Our target is a DDE Tnp4 domain-containing protein from Paramuricea clavata, and our binder is an 80-residue helical miniprotein. Every structure and binding effect we discuss comes from prediction rather than measurement.

Target sequence: MANHWEMFPGAVAVIDGTRHAIQRPQTERQQDFYSGYCRYHNFSTQIIMDNNSNIVYIQSGFLGHNNDSGQFQLMPVIGTGQELHLPQGLYILADKGYPSVYPLVTPWRNAAGNLTRRLFNREHARVRTRVEHCIRRVKEYGAVSHLWRHERWMFPIVTELCSFLAQRHIHISRVI

Starting binder: SRERAERYIREIERMLDDMARMVRRMGGPGASRVLEALEQGKADFRREMLELPPEFQEAFFRDSRAFVRRLRRMLAEASQ

Here is the predicted structure of the unmutated complex.
């Protein structure tokens, strides 16, 4: 039981996204890869991490113009390998850029003047820090942290392989 | 030229299959997702190779092979 998450007793995972800079595409519509929000061309990756810092789901290769909400709606459901199946009362924490729909729990959009909502949002952000640490470990492999100059077909393989290797390092660190 | 492209595709597929065998032996969290990515990568490479004009196919193959060799090396080092 994850007693550390007293505010979120049903939270079994967190989801967040990360962007990977790419060289401007030469053979594909470059605007499909451009993020107006980030102001550069990128791929995006969605990561779901459980309470033990395991990567339980990852999907790479989203085009840079999609935001987190749009990307989530394109993801297949996870579970027994095909669909996401959460028992009643369990959910996934996500930031406010995601849709506020089951199984996601997002922070309050307006917490000004409301101490309870501010505490909720602070604890929500603290739990999500685990995803940030996972993303940092993945990007320690230079292949995904530097400007991507290789063919598009390769990127999902690299991202998922680096995540697989980072996950093994996370487990080793926790033992030591 | 179609025969040449198929030879290139089969070589990349063999290399990705070798990586898949390594990942299966290592096992653990994330292994199934890497295996899915490797399978999708084979399909994507085949599609992109066959869409290229023939005069670009050899360079595309050589660049892809060099990159996949690097990935295999990284994976092999991590398994030790």
């Amino acid at each position: 039981m994850a007693n550390h998450w007293e505010m979120f007793p049903g939270a079994v995972a967190v989801i967040d996204g990360t962007r990977h800079a790419i060289q401007r595409p030469q053979t594909e519509r470059q605007q499909d890869f451009y993020s107006g929000y980030c102001r550069y061309h990128n791929f995006s990756t969605q990561i779901i991490m459980d309470n033990n810092s395991n990567i339980v789901y990852i999907q790479s290769g989203f085009l840079g113009h999609n935001n987190d909400s749009g990307q989530f709606q394109l993801m297949p459901v996870i579970g027994t390998g095909q669909e996401l199946h959460l028992p009643q009362g369990l959910y996934i924490l996500a930031d406010k850029g995601y849709p506020s729909v089951y199984p996601l729990v997002t922070p309050w959009r307006n917490a000004a003047g409301n101490l309870t909502r501010r505490l909720f949002n602070r604890e929500h952000a603290r739990v999500r820090t685990r995803v940030e640490h996972c993303i940092r470990r993945v990007k320690e492999y230079g292949a995904v942290s530097h400007l991507w100059r290789h063919e598009r077909w390769m990127f999902p393989i690299v991202t998922e392989l680096c995540s697989f290797l980072a996950q093994r390092h996370i487990h080793i660190s926790r033992v030591i | 030229s179609r025969e040449r492209a198929e030879r290139y595709i089969r070589e990349i597929e063999r290399m990705l299959d070798d990586m898949a065998r390594m990942v299966r032996r290592m096992g653990g969290p994330g292994a199934s997702r890497v295996l899915e990515a490797l399978e999708q990568g084979k399909a994507d490479f085949r599609r992109e190779m066959l869409e290229l004009p023939p005069e670009f196919q050899e360079a595309f193959f050589r660049d892809s092979r060099a990159f996949v060799r690097r990935l295999r090396r990284m994976l092999a080092e991590a398994s030790q």

The binder's second and third helices lie against a mostly helical stretch of the target, running from W153 through I157, V158 and L161 to F164. At one end, binder M26 and G27 meet target R168. At the other, helix 3 reaches a target loop carrying W148, H150 and E151. This design is our current lead.

Take M19Y with R33M. In helix 1, M19 grazes target L161, while R33 in helix 2 rests against target Y57 and I58. What is the predicted consequence for binding? Decline, and a steep one, with no reliable pose. Tyrosine may crowd the interface, or the arginine may be missed, but we cannot separate the two.

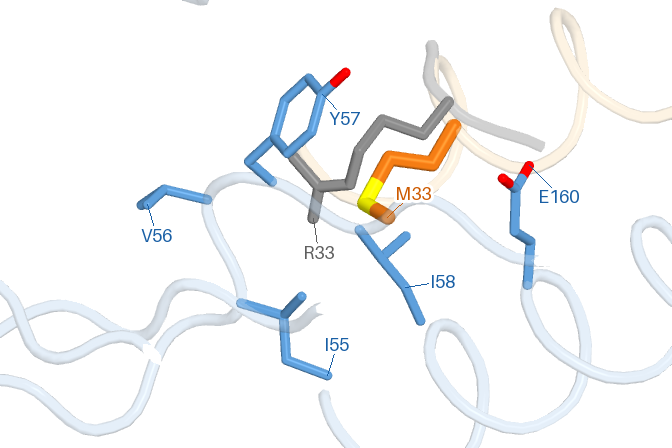
R33M laid onto the earlier design's pose near target Y57, I58 and E160, with the old side chain gray, the new one orange and target residues blue. The close-ups each come from a single predicted structure, whose polar contacts are dashed; the text counts only contacts that most of the models share.

Now consider I12V with M26W, both in helix 1. I12 brushes target W153, and M26 lies against target F164 and R168. What effect should we expect? Essentially none. Valine still brushes W153, tryptophan extends to target L165 and I170, and binder R70 gains a hydrogen bond to the backbone of target V175. Added contact need not improve a prediction.

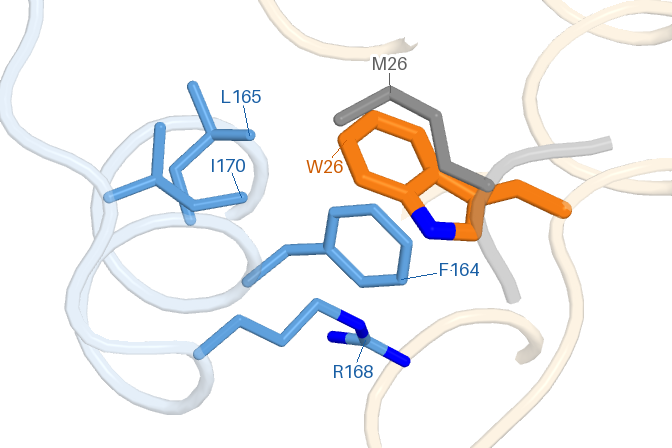
M26W beside target F164, L165, R168 and I170.

L71, in helix 3, sits against target V158. Does L71K improve recognition? No, predicted recognition is far worse, and no dependable pose emerges. Lysine probably brings a charge into a greasy patch that offers it no partner.

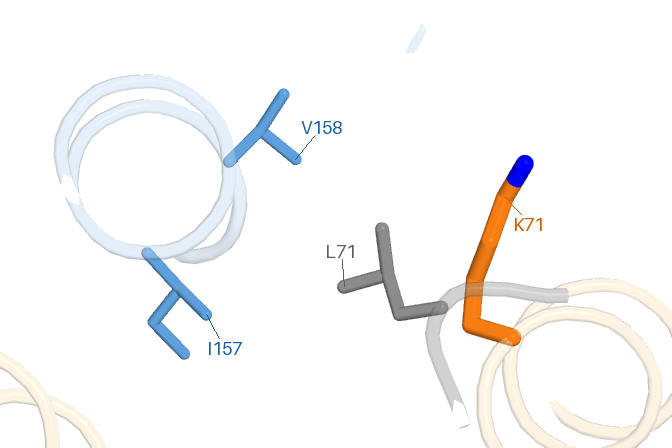
L71K laid onto the earlier design's pose, with target I157 and V158.

Its neighbour R70 only skims target H150. After R70I, does the binder hold on more or less avidly? Less avidly, the prediction suggests, and the pose becomes uncertain. So faint a contact does little to explain the loss.

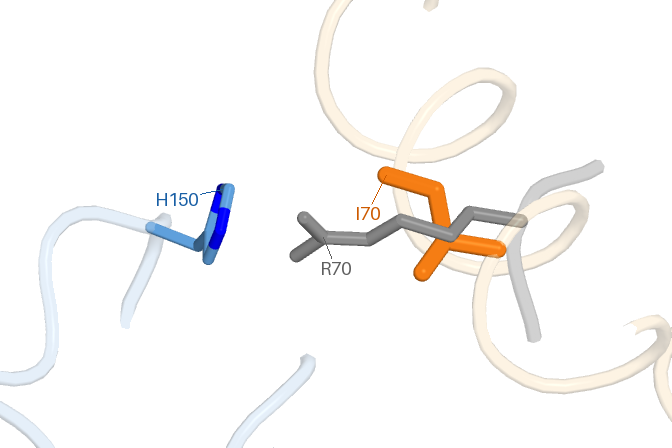
R70I near target H150.

E36 in helix 2 has no lasting target contact, while S64 in helix 3 nestles against target W153. What verdict describes the modelled result of E36N with S64E? Decline, a large one, without a trustworthy pose. A longer, charged side chain may fit poorly beside the tryptophan, though neither mutation is tested alone.

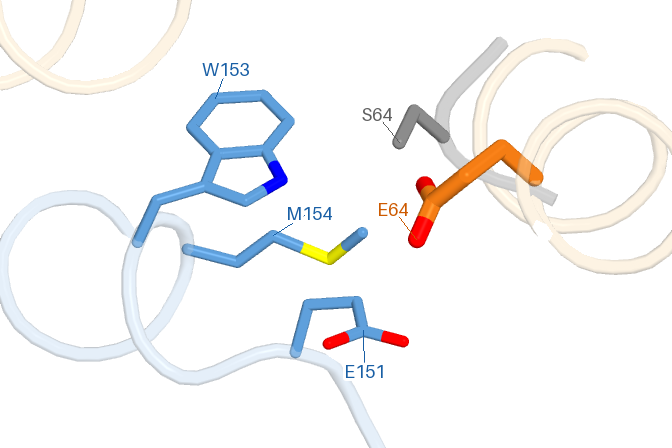
S64E laid onto the earlier design's pose, with target E151, W153 and M154.

E48 in helix 2 touches target W153 and sits near the like charge of target E151. D63 in helix 3 makes no regular contact. What do you expect from E48I with D63A? They are expected to diminish binding, and the pose is unresolved. Removing acids near an acidic target residue is apparently not enough, and the contacts do not say why.

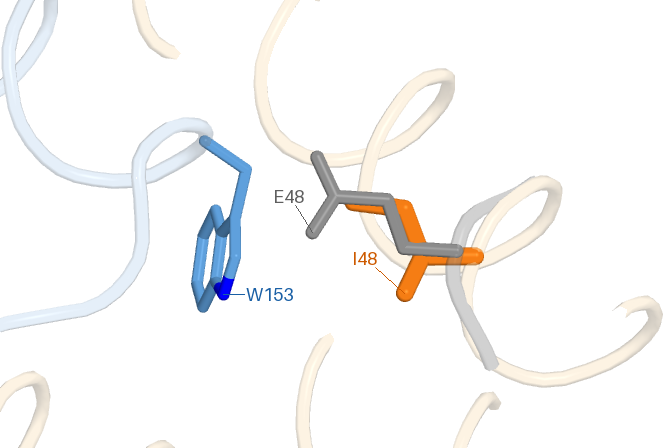
E48I laid onto the earlier design's pose, with target W153.

F67 in helix 3 lies among target W148, H150, M154 and V158. Does F67E confer better recognition? Yes, predicted recognition improves. Glutamate gives up W148 and V158, stays against H150 and M154, and hydrogen-bonds to H150. Elsewhere, binder L16 meets target W153 and binder R33 meets target E160, although binder E48 leaves W153 and binder D63 nears the like charge of target E151. The histidine seems to favor a polar partner. F67E enters the current lead.

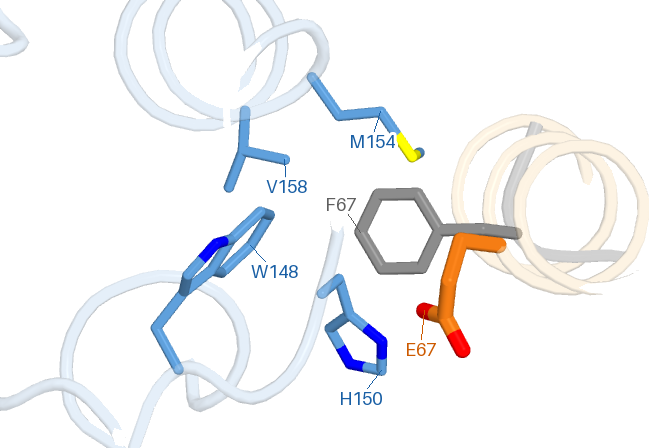
F67E among target W148, H150, M154 and V158.

R33 now touches target V56, Y57 and I58, hydrogen-bonds to the backbone of V56 and I58, and forms a salt bridge with target E160. E36 still has no steady partner. With R33P and E36D, is binding more or less avid? Less avid, as modelled. Proline keeps only I58, and aspartate finds nothing. Losing the arginine's polar bonds is the likely cost, and proline may also disturb helix 2.

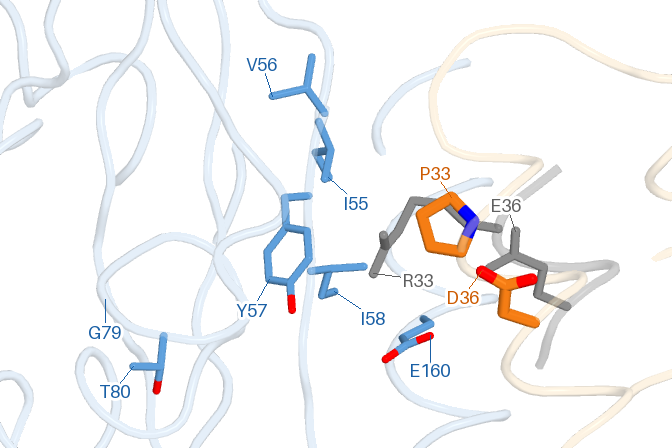
R33P and E36D, with target residues including V56, Y57, I58 and E160.

Suppose we pair E36D, at that contact-free position, with E48R, where the glutamate lies near target E151. The computed consequence? Improvement. R48 forms a salt bridge with E151 and a hydrogen bond to target T27, and binder D63 no longer sits close to E151. D36 still makes no steady contact. Turning repulsion into attraction is the plausible reason, although E48R is not isolated. Both mutations join the current lead.

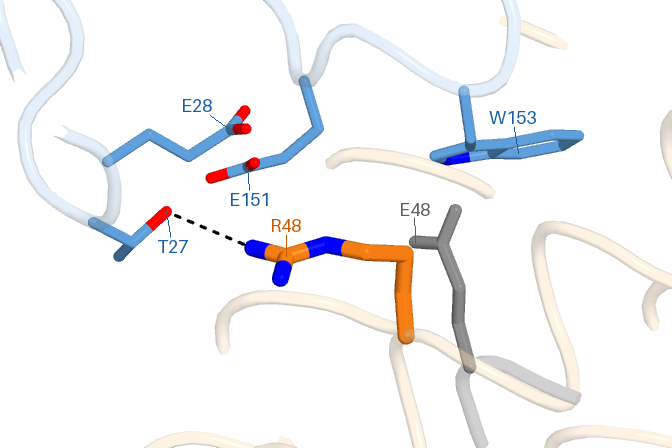
E48R with target T27, E28, E151 and W153.

In helix 2, L38 leans on target I157 and F45 on target W153. What is the expected effect of L38A with F45L? They are expected to enhance binding. Alanine scarcely reaches I157, leucine keeps W153, and binder I12 settles against that tryptophan too. Binder M74 and A78 lose contact with target L161 and L165, respectively. Smaller side chains may let the helices seat better, though we cannot divide the credit. The current lead takes both.

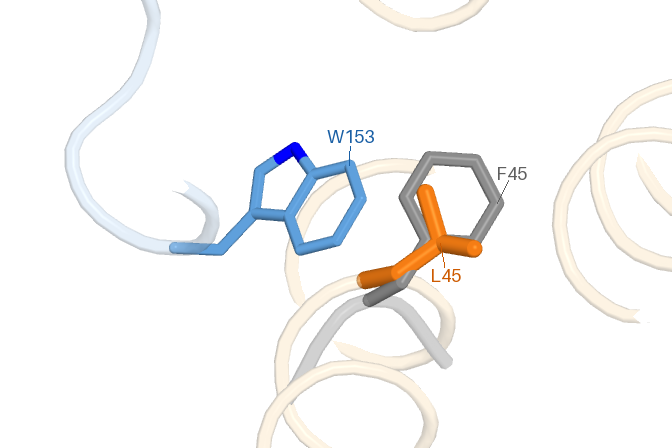
F45L beside target W153.

G30, in the loop before helix 2, hardly reaches target F164, and F60 in helix 3 rests on target E151 and W153. Does G30Y with F60N improve recognition? No, predicted recognition is about the same. Tyrosine touches target I55, I58, S163 and F164 and hydrogen-bonds to the backbone of the latter two. Asparagine hydrogen-bonds to E151, but it and binder I12 and L16 all leave W153. Gains and losses may cancel.

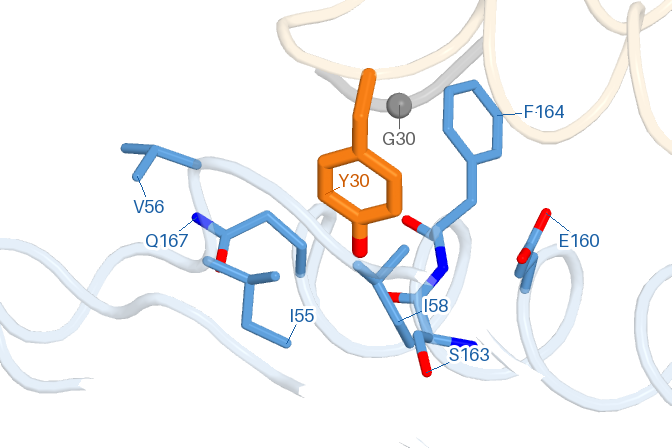
G30Y with target residues including I55, I58, S163 and F164.

I12 now lies against target W153, while E67 touches target M154 and hydrogen-bonds to H150. After I12L with E67H, is binding more or less avid? Much less avid, by prediction, with no convincing pose. Histidine may be a poor substitute for the acid facing H150, but the reshaped side chain at position 12 could contribute.

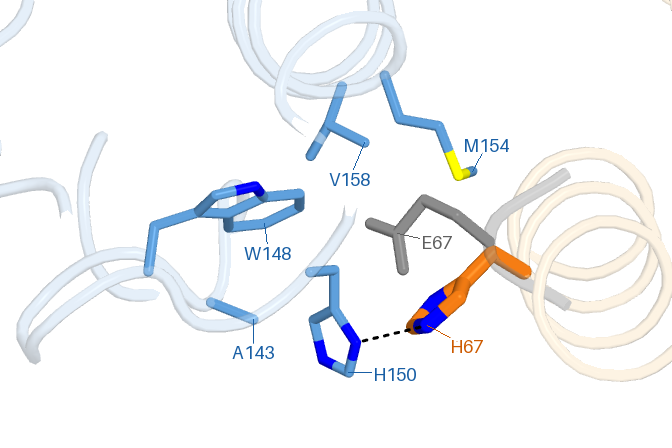
E67H with target residues including W148, H150 and M154.

What of F60N alone, replacing the ring that touches target E151 and W153? Give its predicted effect. None. Asparagine again trades W153 for a hydrogen bond to E151, and binder S64 loses its hydrogen bond to W153. Position 60 appears to accept either chemistry.

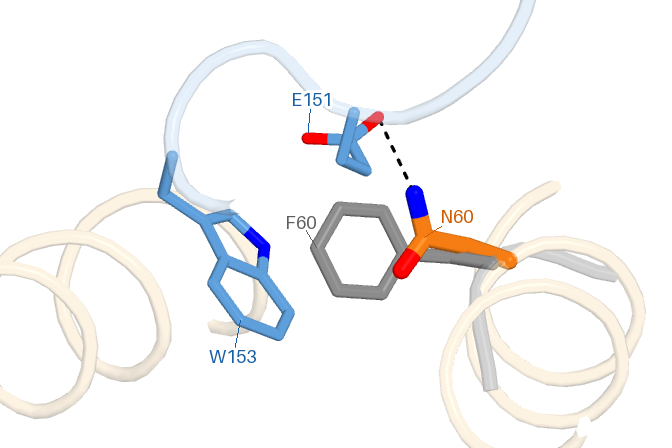
F60N beside target E151 and W153.

And what should we expect from I12V alone, trimming a side chain that touches target W153? No appreciable effect on binding is expected. Valine keeps the contact, so the missing carbon seems dispensable.

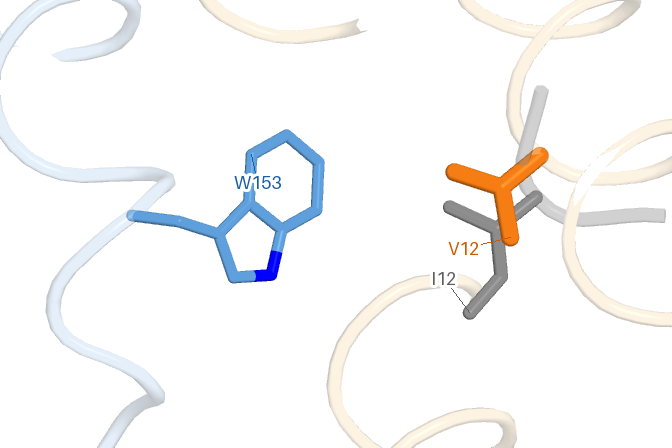
I12V beside target W153.

M26 touches target F164 and R168, and its backbone hydrogen-bonds to R168. Does M26L improve recognition? No, modelled recognition is about unchanged. Leucine preserves all these interactions, as we might anticipate for a similarly sized hydrophobic residue and a bond made by the backbone.

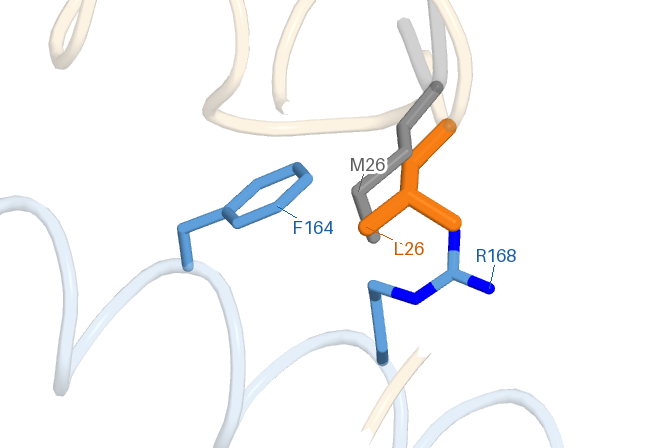
M26L with target F164 and R168.

Now take V23P with M26F. In helix 1, both original residues lie against target F164, and M26 also meets R168. More avid or less? Far less, the prediction indicates, and no pose is credible. Since position 26 has tolerated leucine and, in an earlier pairing, tryptophan, suspicion falls on proline breaking the helix, though this remains an inference.

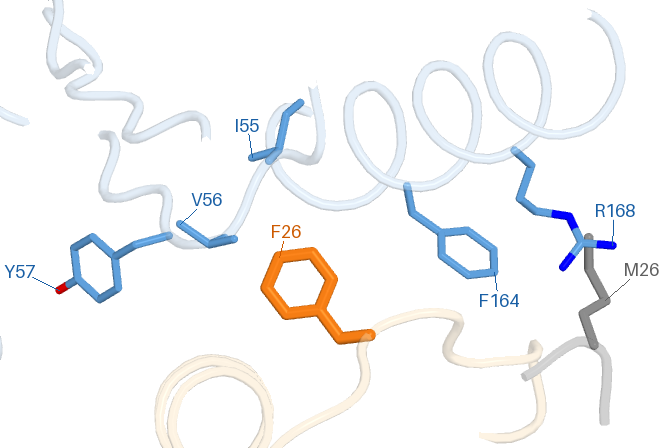
M26F laid onto the earlier design's pose, with target residues including F164 and R168.

D44 in helix 2 touches target W153. What does D44N do to predicted binding? Nothing. Asparagine only grazes the tryptophan, suggesting that neither the charge nor a close contact matters much here.

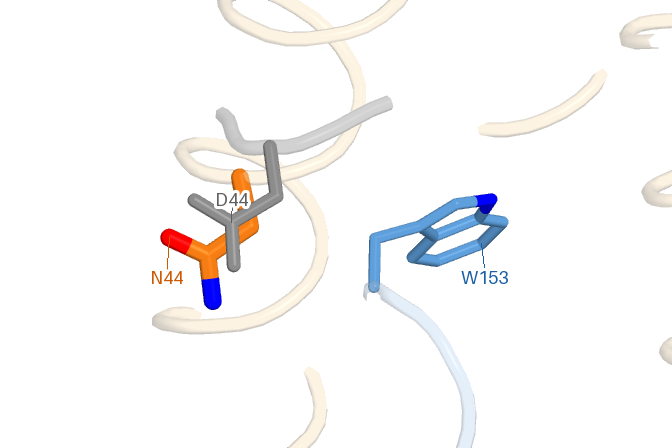
D44N beside target W153.

The best design overall therefore carries E36D, L38A, F45L, E48R and F67E. It is predicted to bind far better than the start, with a confidently modelled interface.

Final binder: SRERAERYIREIERMLDDMARMVRRMGGPGASRVLDAAEQGKADLRRRMLELPPEFQEAFFRDSRAEVRRLRRMLAEASQ

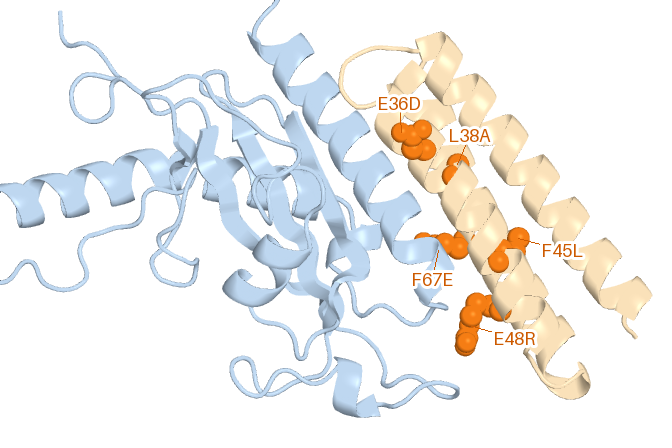
The whole final complex, with the target pale blue, the binder pale orange and side chains that differ from the start as orange spheres.

So what does this target want? The predictions favor a hydrophobic centre with matched polar edges. Binder I12, L16, L45, F60 and S64 surround target W153. Binder M19, V34, A37, L71 and L75 cover the stretch from target I157 to L161, and binder V23 and M26 meet target F164. More bulk is not required, since the smaller pair of A38 and L45 is favored.

At the edges, the predictions favor glutamate at binder position 67 facing target H150, the one gain traced to a single mutation. They also appear to favor arginine at 48 for target E151 and at 33 for target E160. Binder positions 12, 26, 44 and 60 tolerate some change without predicted benefit.

They disfavor lysine at binder position 71 and isoleucine at 70. With less certainty, because these mutations come in pairs, they also warn against proline at 23 or 33, glutamate at 64 and histidine at 67.